Shaping a minibinder against a GNAT acetyltransferase

The target is an acetyltransferase of the GNAT family from Bacteroidota, and the sequence used may be just one domain of it. The site spans an acidic helix, the neighbouring strands and several loops with exposed aromatic side chains. All structures and binding outcomes here come from computation, and none has been measured.

Target sequence: MEIKKLEKLNNNPSLDWGMNGYTTDKILAVSAVEFSGSFEFILKEKSIPYTKIWKTSSDEIRELNEIIEKGHSFGVFEEEKLLGWIICEHRTWNNSFYIENILISENLRRQGAGAQLIKNAVREARSLKCRIIELETQNTNYPAIQFYRRLGFSITGLNTRLYENTDETAVFMTLDL

Starting binder, 64 residues: MEELRVEITRLDEDNYLIELIYISDKIVITERDIATKENFDEKLKELKGRLRRAIRRAKNGGRV

A model of the two together, with the target as the first chain:
């Protein structure tokens, strides 16, 4: 397993990486309580099955390449075959490092590739002197939230109205650098 | 109905704040950056791409 800077892609290898999505038996349920002079958002574990699958398209590659060409993204390789990526963008206005996408082939999952990709992203963000690394996920993506928490990310924001799908709340997670 | 607005605010002699604002009946998304006269076109192109991706995330959920 070798991790190196990702270069512009000619095709979408992720079509061969298996499921682009997640299945979980637990979510972070979000509630909001508002009363005179006070606002509270509570995220609480709830045992409920949830499945989300994203459809992959050729237009996705063009959009990912717009970010990849900036030179801050990484791929994981075996025998010169690209089996996963972390797509990252430096956002200069607030000096942050943003994770646009992370995806790993099913055949390589549970071998630490995700943590290694994040380590490379952290190194890149520090070399750019970014304040933070930031990402956006769903409250229903409990596996991803736990993965990032184990790597030192914290939940730093919510948006209950960002997504058209009302079953999901946007959860923003941040690593201080 | 969908609306796209571009707002440009001069911050000082050399710097501008660019805000691209997508407005629909369901959501509002803003992408912003600071640009100089010299890099204005590059920043605007970058912001258009960023907004397009943010709109897609709002419709499909983020994949992180």

At the start, the binder lays an arginine-rich helix across the site. Its third strand runs past target W93, and its C-terminal tail reaches toward target I99, T137 and Y148. Every replacement below is in the binder.

We begin with R53N, R56K and G62H, and the binder's predicted hold on the target is weaker. Helix residue R53 had formed salt bridges with target E66, E89 and E100, while its neighbour R56 paired with target E63. In the tail, the backbone of G62 hydrogen-bonded to target Q138. The variant has no reliable pose, so we cannot see the new contacts. Short, neutral asparagine seems a poor substitute for arginine among those glutamates, but any of the replacements could be responsible.

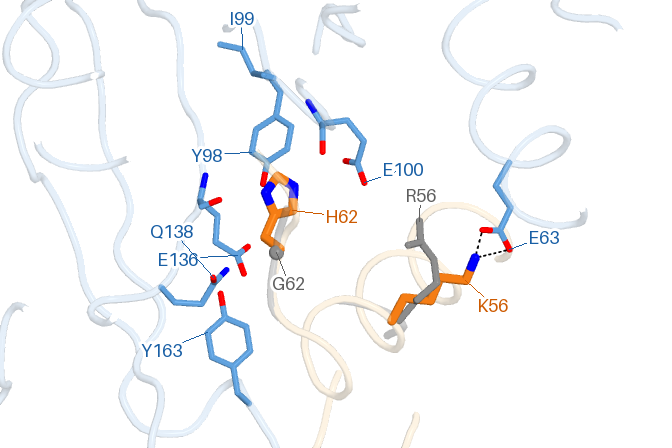
G62H and R56K near target E63, E100, E136 and Q138, with old side chains gray, new ones orange and target residues blue, as in all the close-ups. Throughout, dashed lines are the polar contacts of just the one model drawn; the text follows the consensus of the predictions, so the two can differ.

In the R50V and A58I variant, the modelled interaction is weakened, again without a trustworthy pose. Both positions are on the helix: R50 lay against target R91, despite their like charges, and A58 made a backbone hydrogen bond with target E164. Beta-branched side chains suit a helix less well, and isoleucine may also crowd the target loop.

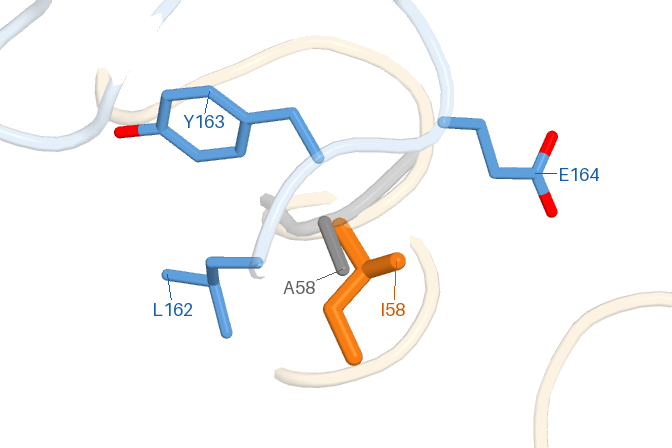
A58I beside target L162, Y163 and E164.

Following R32M, K43T and R57Y, predicted binding is reduced. Strand residue R32 had rested on target W93. On the helix, K43 hydrogen-bonded to target T92, and R57 leaned on target Y98 while bridging to E100 and E136. Tyrosine cannot supply the charge for those bridges, though with no convincing pose this is only a possible cause. The starting design stays.

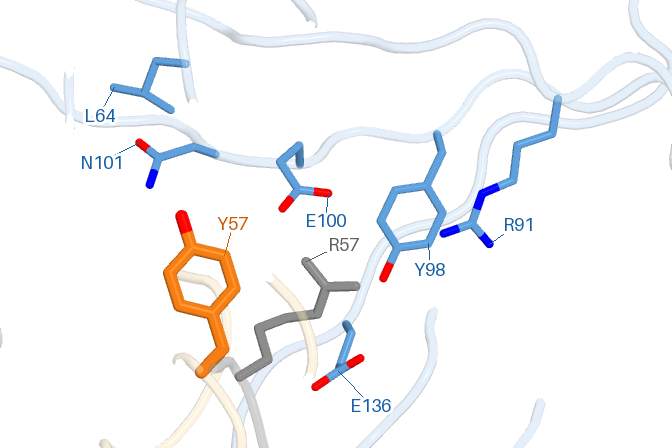
R57Y among target R91, Y98, E100 and E136.

With K26R and E46D, computed affinity improves over the starting design. Loop residue K26 simply lay against target E164; arginine keeps that contact and hydrogen-bonds to the backbone of target R161 and Y163. On the helix, E46 sat close to the like charge of target E89, whereas the shorter aspartate forms a salt bridge with target K70. Binder I29 and A58 also settle against target L162, although a few contacts lapse, including the G62 bond to target Q138. Both replacements carry forward.

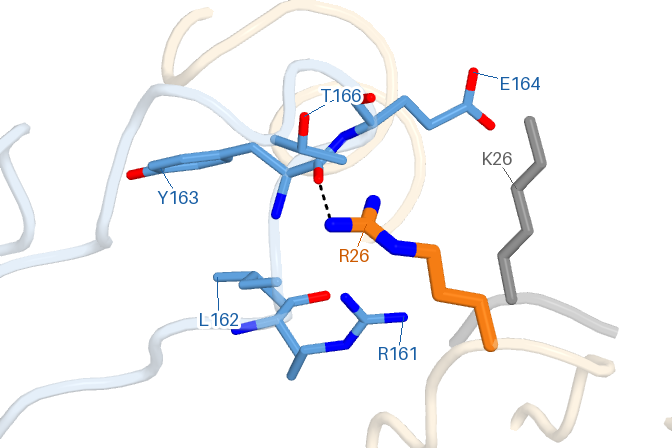
K26R beside target R161, L162, Y163 and E164.

In the R26K variant, the predicted hold is about the same as in the best design so far. Lysine trades the backbone hydrogen bonds for a salt bridge with target E164, and binder I29 leaves target L162. Either basic residue seems to serve here. Since this variant differs from the start only by E46D, the preceding gain probably comes mainly from exchanging a repulsion for an attraction at position 46. R26 is retained.

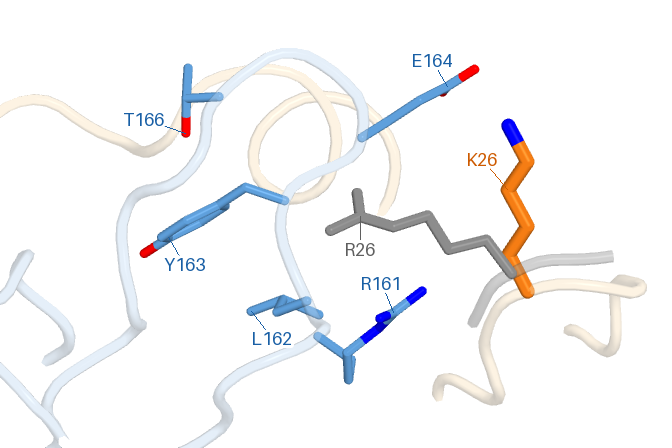
R26K alongside target R161, Y163 and E164.

With E31L, D33E and V64S, the modelled interaction is greatly weakened. On the third strand, E31 only grazed target R91, but D33 hydrogen-bonded to target T92 and the backbone of W93. Neither new residue keeps a steady contact, and binder R32 and I29 lose target W93 and L162. At the tail's tip, where valine was only lightly engaged, serine bonds to the backbone of target I99. That local gain apparently cannot offset the loosened strand.

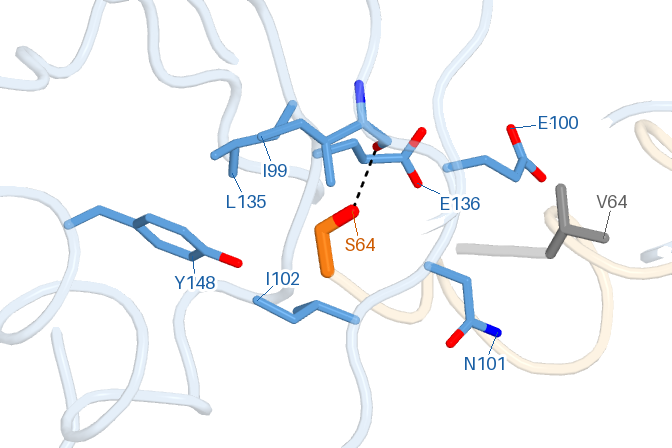
V64S near target I99, L135 and Y148, with the old binder laid onto the new pose.

Following I27V, I29Y and D33S, predicted binding is sharply reduced, and no dependable pose emerges. Both strand isoleucines had rested against target L162. Valine offers that leucine less surface, tyrosine may be too bulky, and serine may not reproduce the bonds from D33 to target T92 and W93. This step cannot separate those explanations.

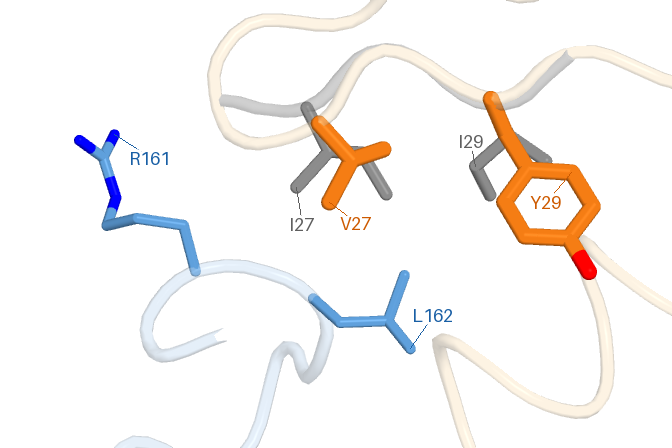
I27V and I29Y next to target R161 and L162.

With R50K alone, computed affinity falls far below the best design so far, and the pose becomes uncertain. R50 had been bridging to target E89 while lying against R91. Lysine keeps the charge, so charge is evidently not enough. The flat guanidinium group of arginine can stack against another arginine while donating hydrogen bonds to a glutamate, which may be what this spot needs.

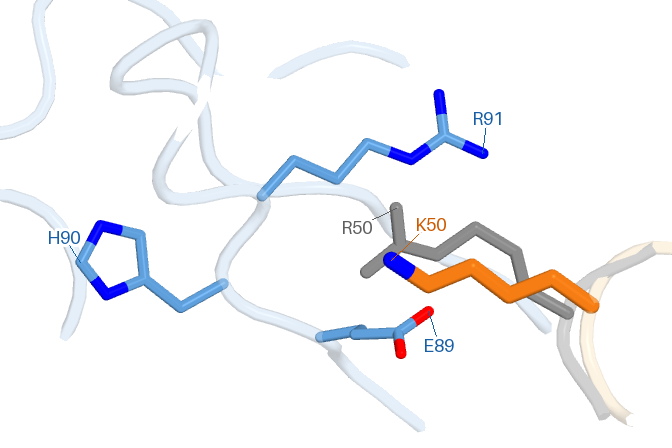
R50K beside target E89, H90 and R91.

In the D14K, E42Q and G62P variant, the predicted hold is stronger. Loop position 14 has no steady target contact either way, and on the helix, glutamine gives up the salt bridge from E42 to target K70. The visible gain is in the tail. Glycine only brushed the target, but proline nestles against E136, T137, Q138 and Y163 and restores the backbone bond to Q138. Binder R57 also regains target Y98, and the backbone of binder R63 bonds to target I102. Proline plausibly fills a hollow and stiffens the tail, though it is not tested alone. All three replacements carry forward.

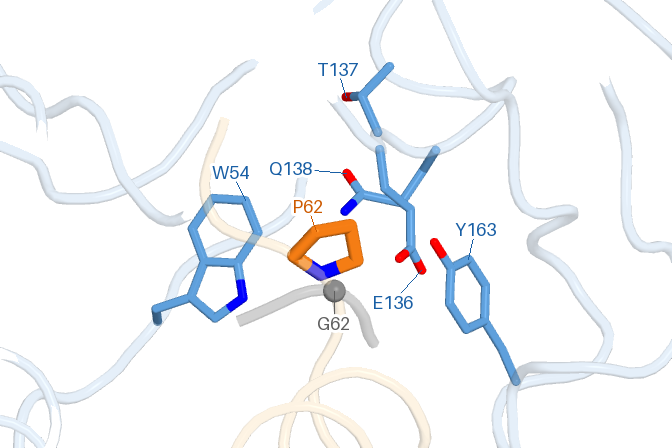
G62P among target W54, E136, T137, Q138 and Y163.

With D33Y and K59Q, the modelled interaction is much weakened. Tyrosine loses the hydrogen bond from D33 to target T92 and finds no lasting partner. Near the helix end, K59 lay along target E164, which glutamine hardly reaches; losing a positive charge beside that acid may matter. Binder I29 and R32 again come away from target L162 and W93, suggesting a wider shift.

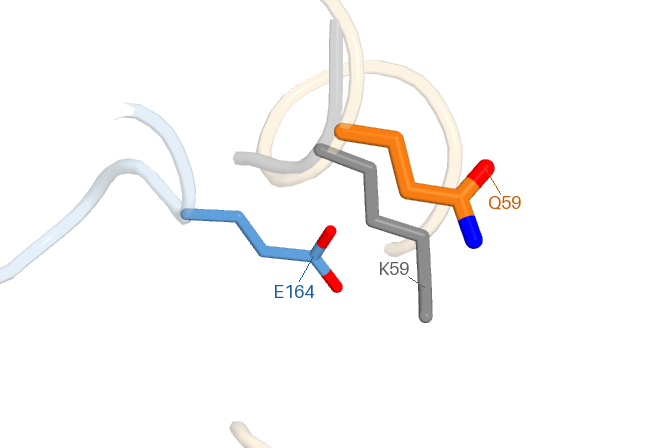
K59Q next to target E164.

Following R53H alone, predicted binding is severely reduced, with no credible pose. R53 had stretched across target E63, I67 and E100 and formed salt bridges with E66 and E89. Histidine is shorter and mostly neutral. Like the earlier asparagine, it probably lacks both the reach and the charge for this acidic patch.

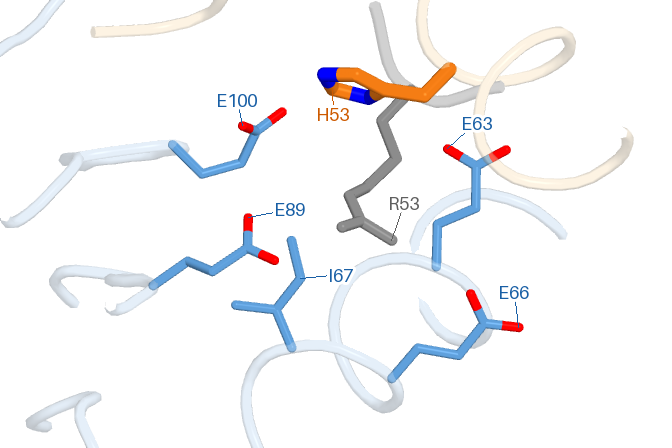
R53H among target E63, E66, I67, E89 and E100.

With E31Q and R50K, computed affinity declines steeply relative to the best design so far. Glutamine loses the slight touch of E31 on target R91, and lysine holds neither target E89 nor R91 as R50 did. The strand contacts with target L162 and W93 slip too. R50K was already costly by itself, so it is the likely cause.

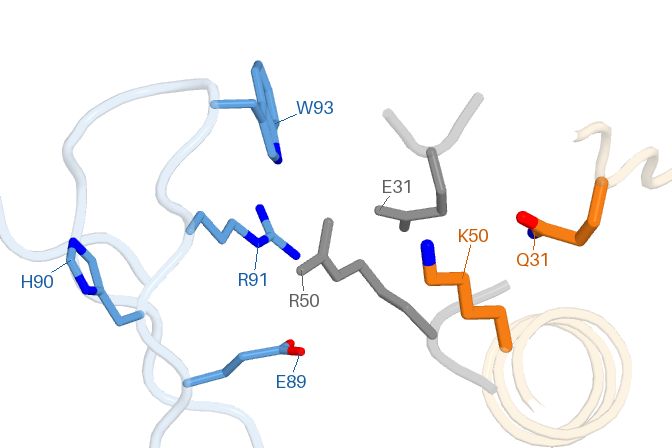
R50K and E31Q near target E89, R91 and W93.

In the R50D and R57Y variant, the predicted hold is far weaker. Aspartate puts a negative charge beside target E89, where R50 had a salt bridge. Tyrosine manages a hydrogen bond to target E100, but lacks the bridges R57 made to E100 and E136 and its contact with Y98. Both replacements strip positive charge from a face that meets glutamates, which probably explains the loss.

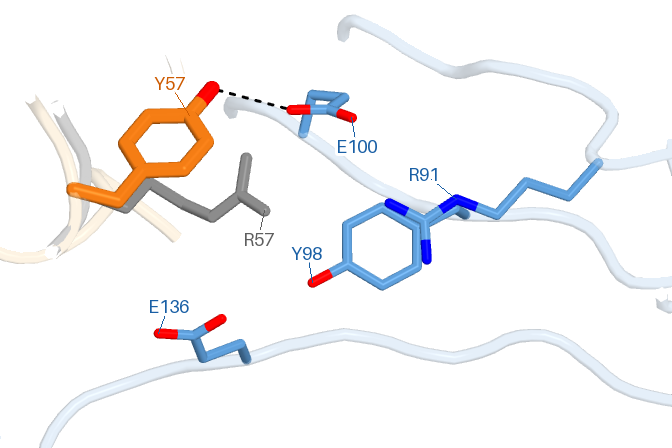
R57Y beside target R91, Y98, E100 and E136.

With G49W, R57G and V64N, the modelled interaction is greatly weakened. Tryptophan on the helix rests against target E66 and I67, where glycine hardly touched the target. Asparagine at the tip keeps valine's contacts with target L135 and Y148 and adds hydrogen bonds to the backbone of I99, I102 and E136. Glycine at 57, however, forfeits the salt bridges and the grip on target Y98, and may destabilise the helix. The added contacts do not appear to compensate.

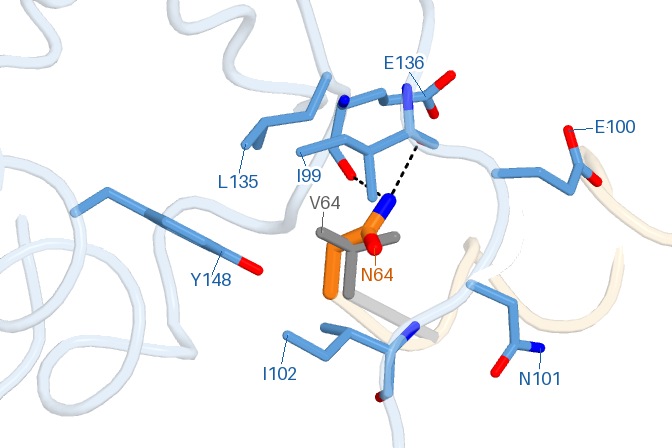
V64N among target I99, I102, L135, E136 and Y148.

Following R32V, R63K and V64T, predicted binding is enhanced. Valine, which suits a strand, keeps the contact with target W93 and gains a backbone hydrogen bond to it. In the tail, lysine drops the bond from R63 to target T56 but preserves its contact with W54 and salt bridge with E60. Threonine gives up much of valine's packing, instead touching target I102 and hydrogen-bonding to T137 and the backbone of E136. It may fit because it combines valine's shape with a hydroxyl. Binder D33 loses its bond to target T92, so that bond seems dispensable. All three carry forward, with the credit shared.

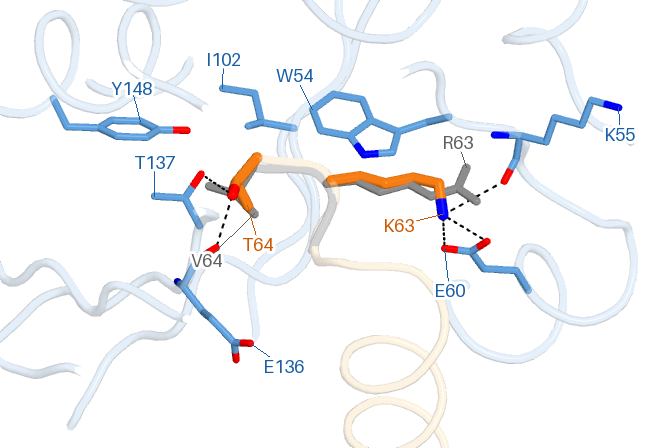
V64T and R63K near target W54, E60, I102, E136, T137 and Y148.

With D25P, computed affinity improves over the best design so far. Neither residue makes steady contact with the target, so the effect is presumably indirect. Next door, binder R26 gains a hydrogen bond to the backbone of target L162 and contact with E164, while binder A58 returns to L162. Proline may fix the loop in a shape that presents R26 well. The replacement is kept.

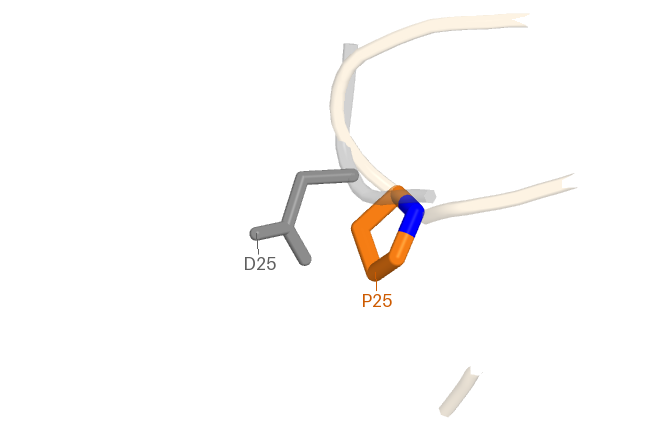
D25P, with no target residue close enough to be drawn.

That variant is the overall best, with a confidently modelled interface and predicted binding far better than at the start. It carries D14K, D25P, K26R, R32V, E42Q, E46D, G62P, R63K and V64T.

Final binder: MEELRVEITRLDEKNYLIELIYISPRIVITEVDIATKENFDQKLKDLKGRLRRAIRRAKNGPKT

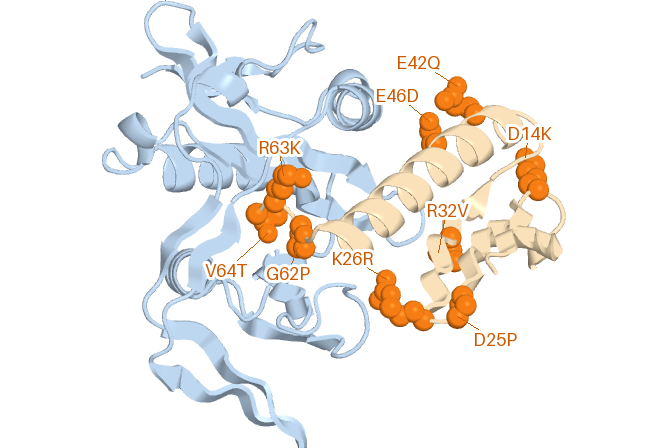
The whole final complex, with the target pale blue, the binder pale orange and side chains that differ from the start as orange spheres.

For this target, the predictions favor a binder helix that presents arginines to the acidic surface. The clearest cases are R50, against target E89 and R91, and R53, among target E66, E89 and E100. R57, facing target Y98, E100 and E136, also looks important, though it is only ever replaced alongside other residues. Binder R52 and R56 pair with target E66 and E63, and position 46 is better as aspartate, which reaches target K70.

Around that helix, the predictions favor aliphatic side chains at binder positions 27 and 29 for target L162, valine at 32 for target W93, and proline at 25 ahead of a basic residue at 26. The favored tail, on evidence from combined replacements, has proline at 62 against target Q138 and Y163, a basic residue at 63 for target E60, and threonine at 64 beside target T137. Avoid replacing the central arginines, even with lysine at 50, placing acids next to target E89, or accepting extra local contacts at the expense of the helix's salt bridges and the strand's seat on the target.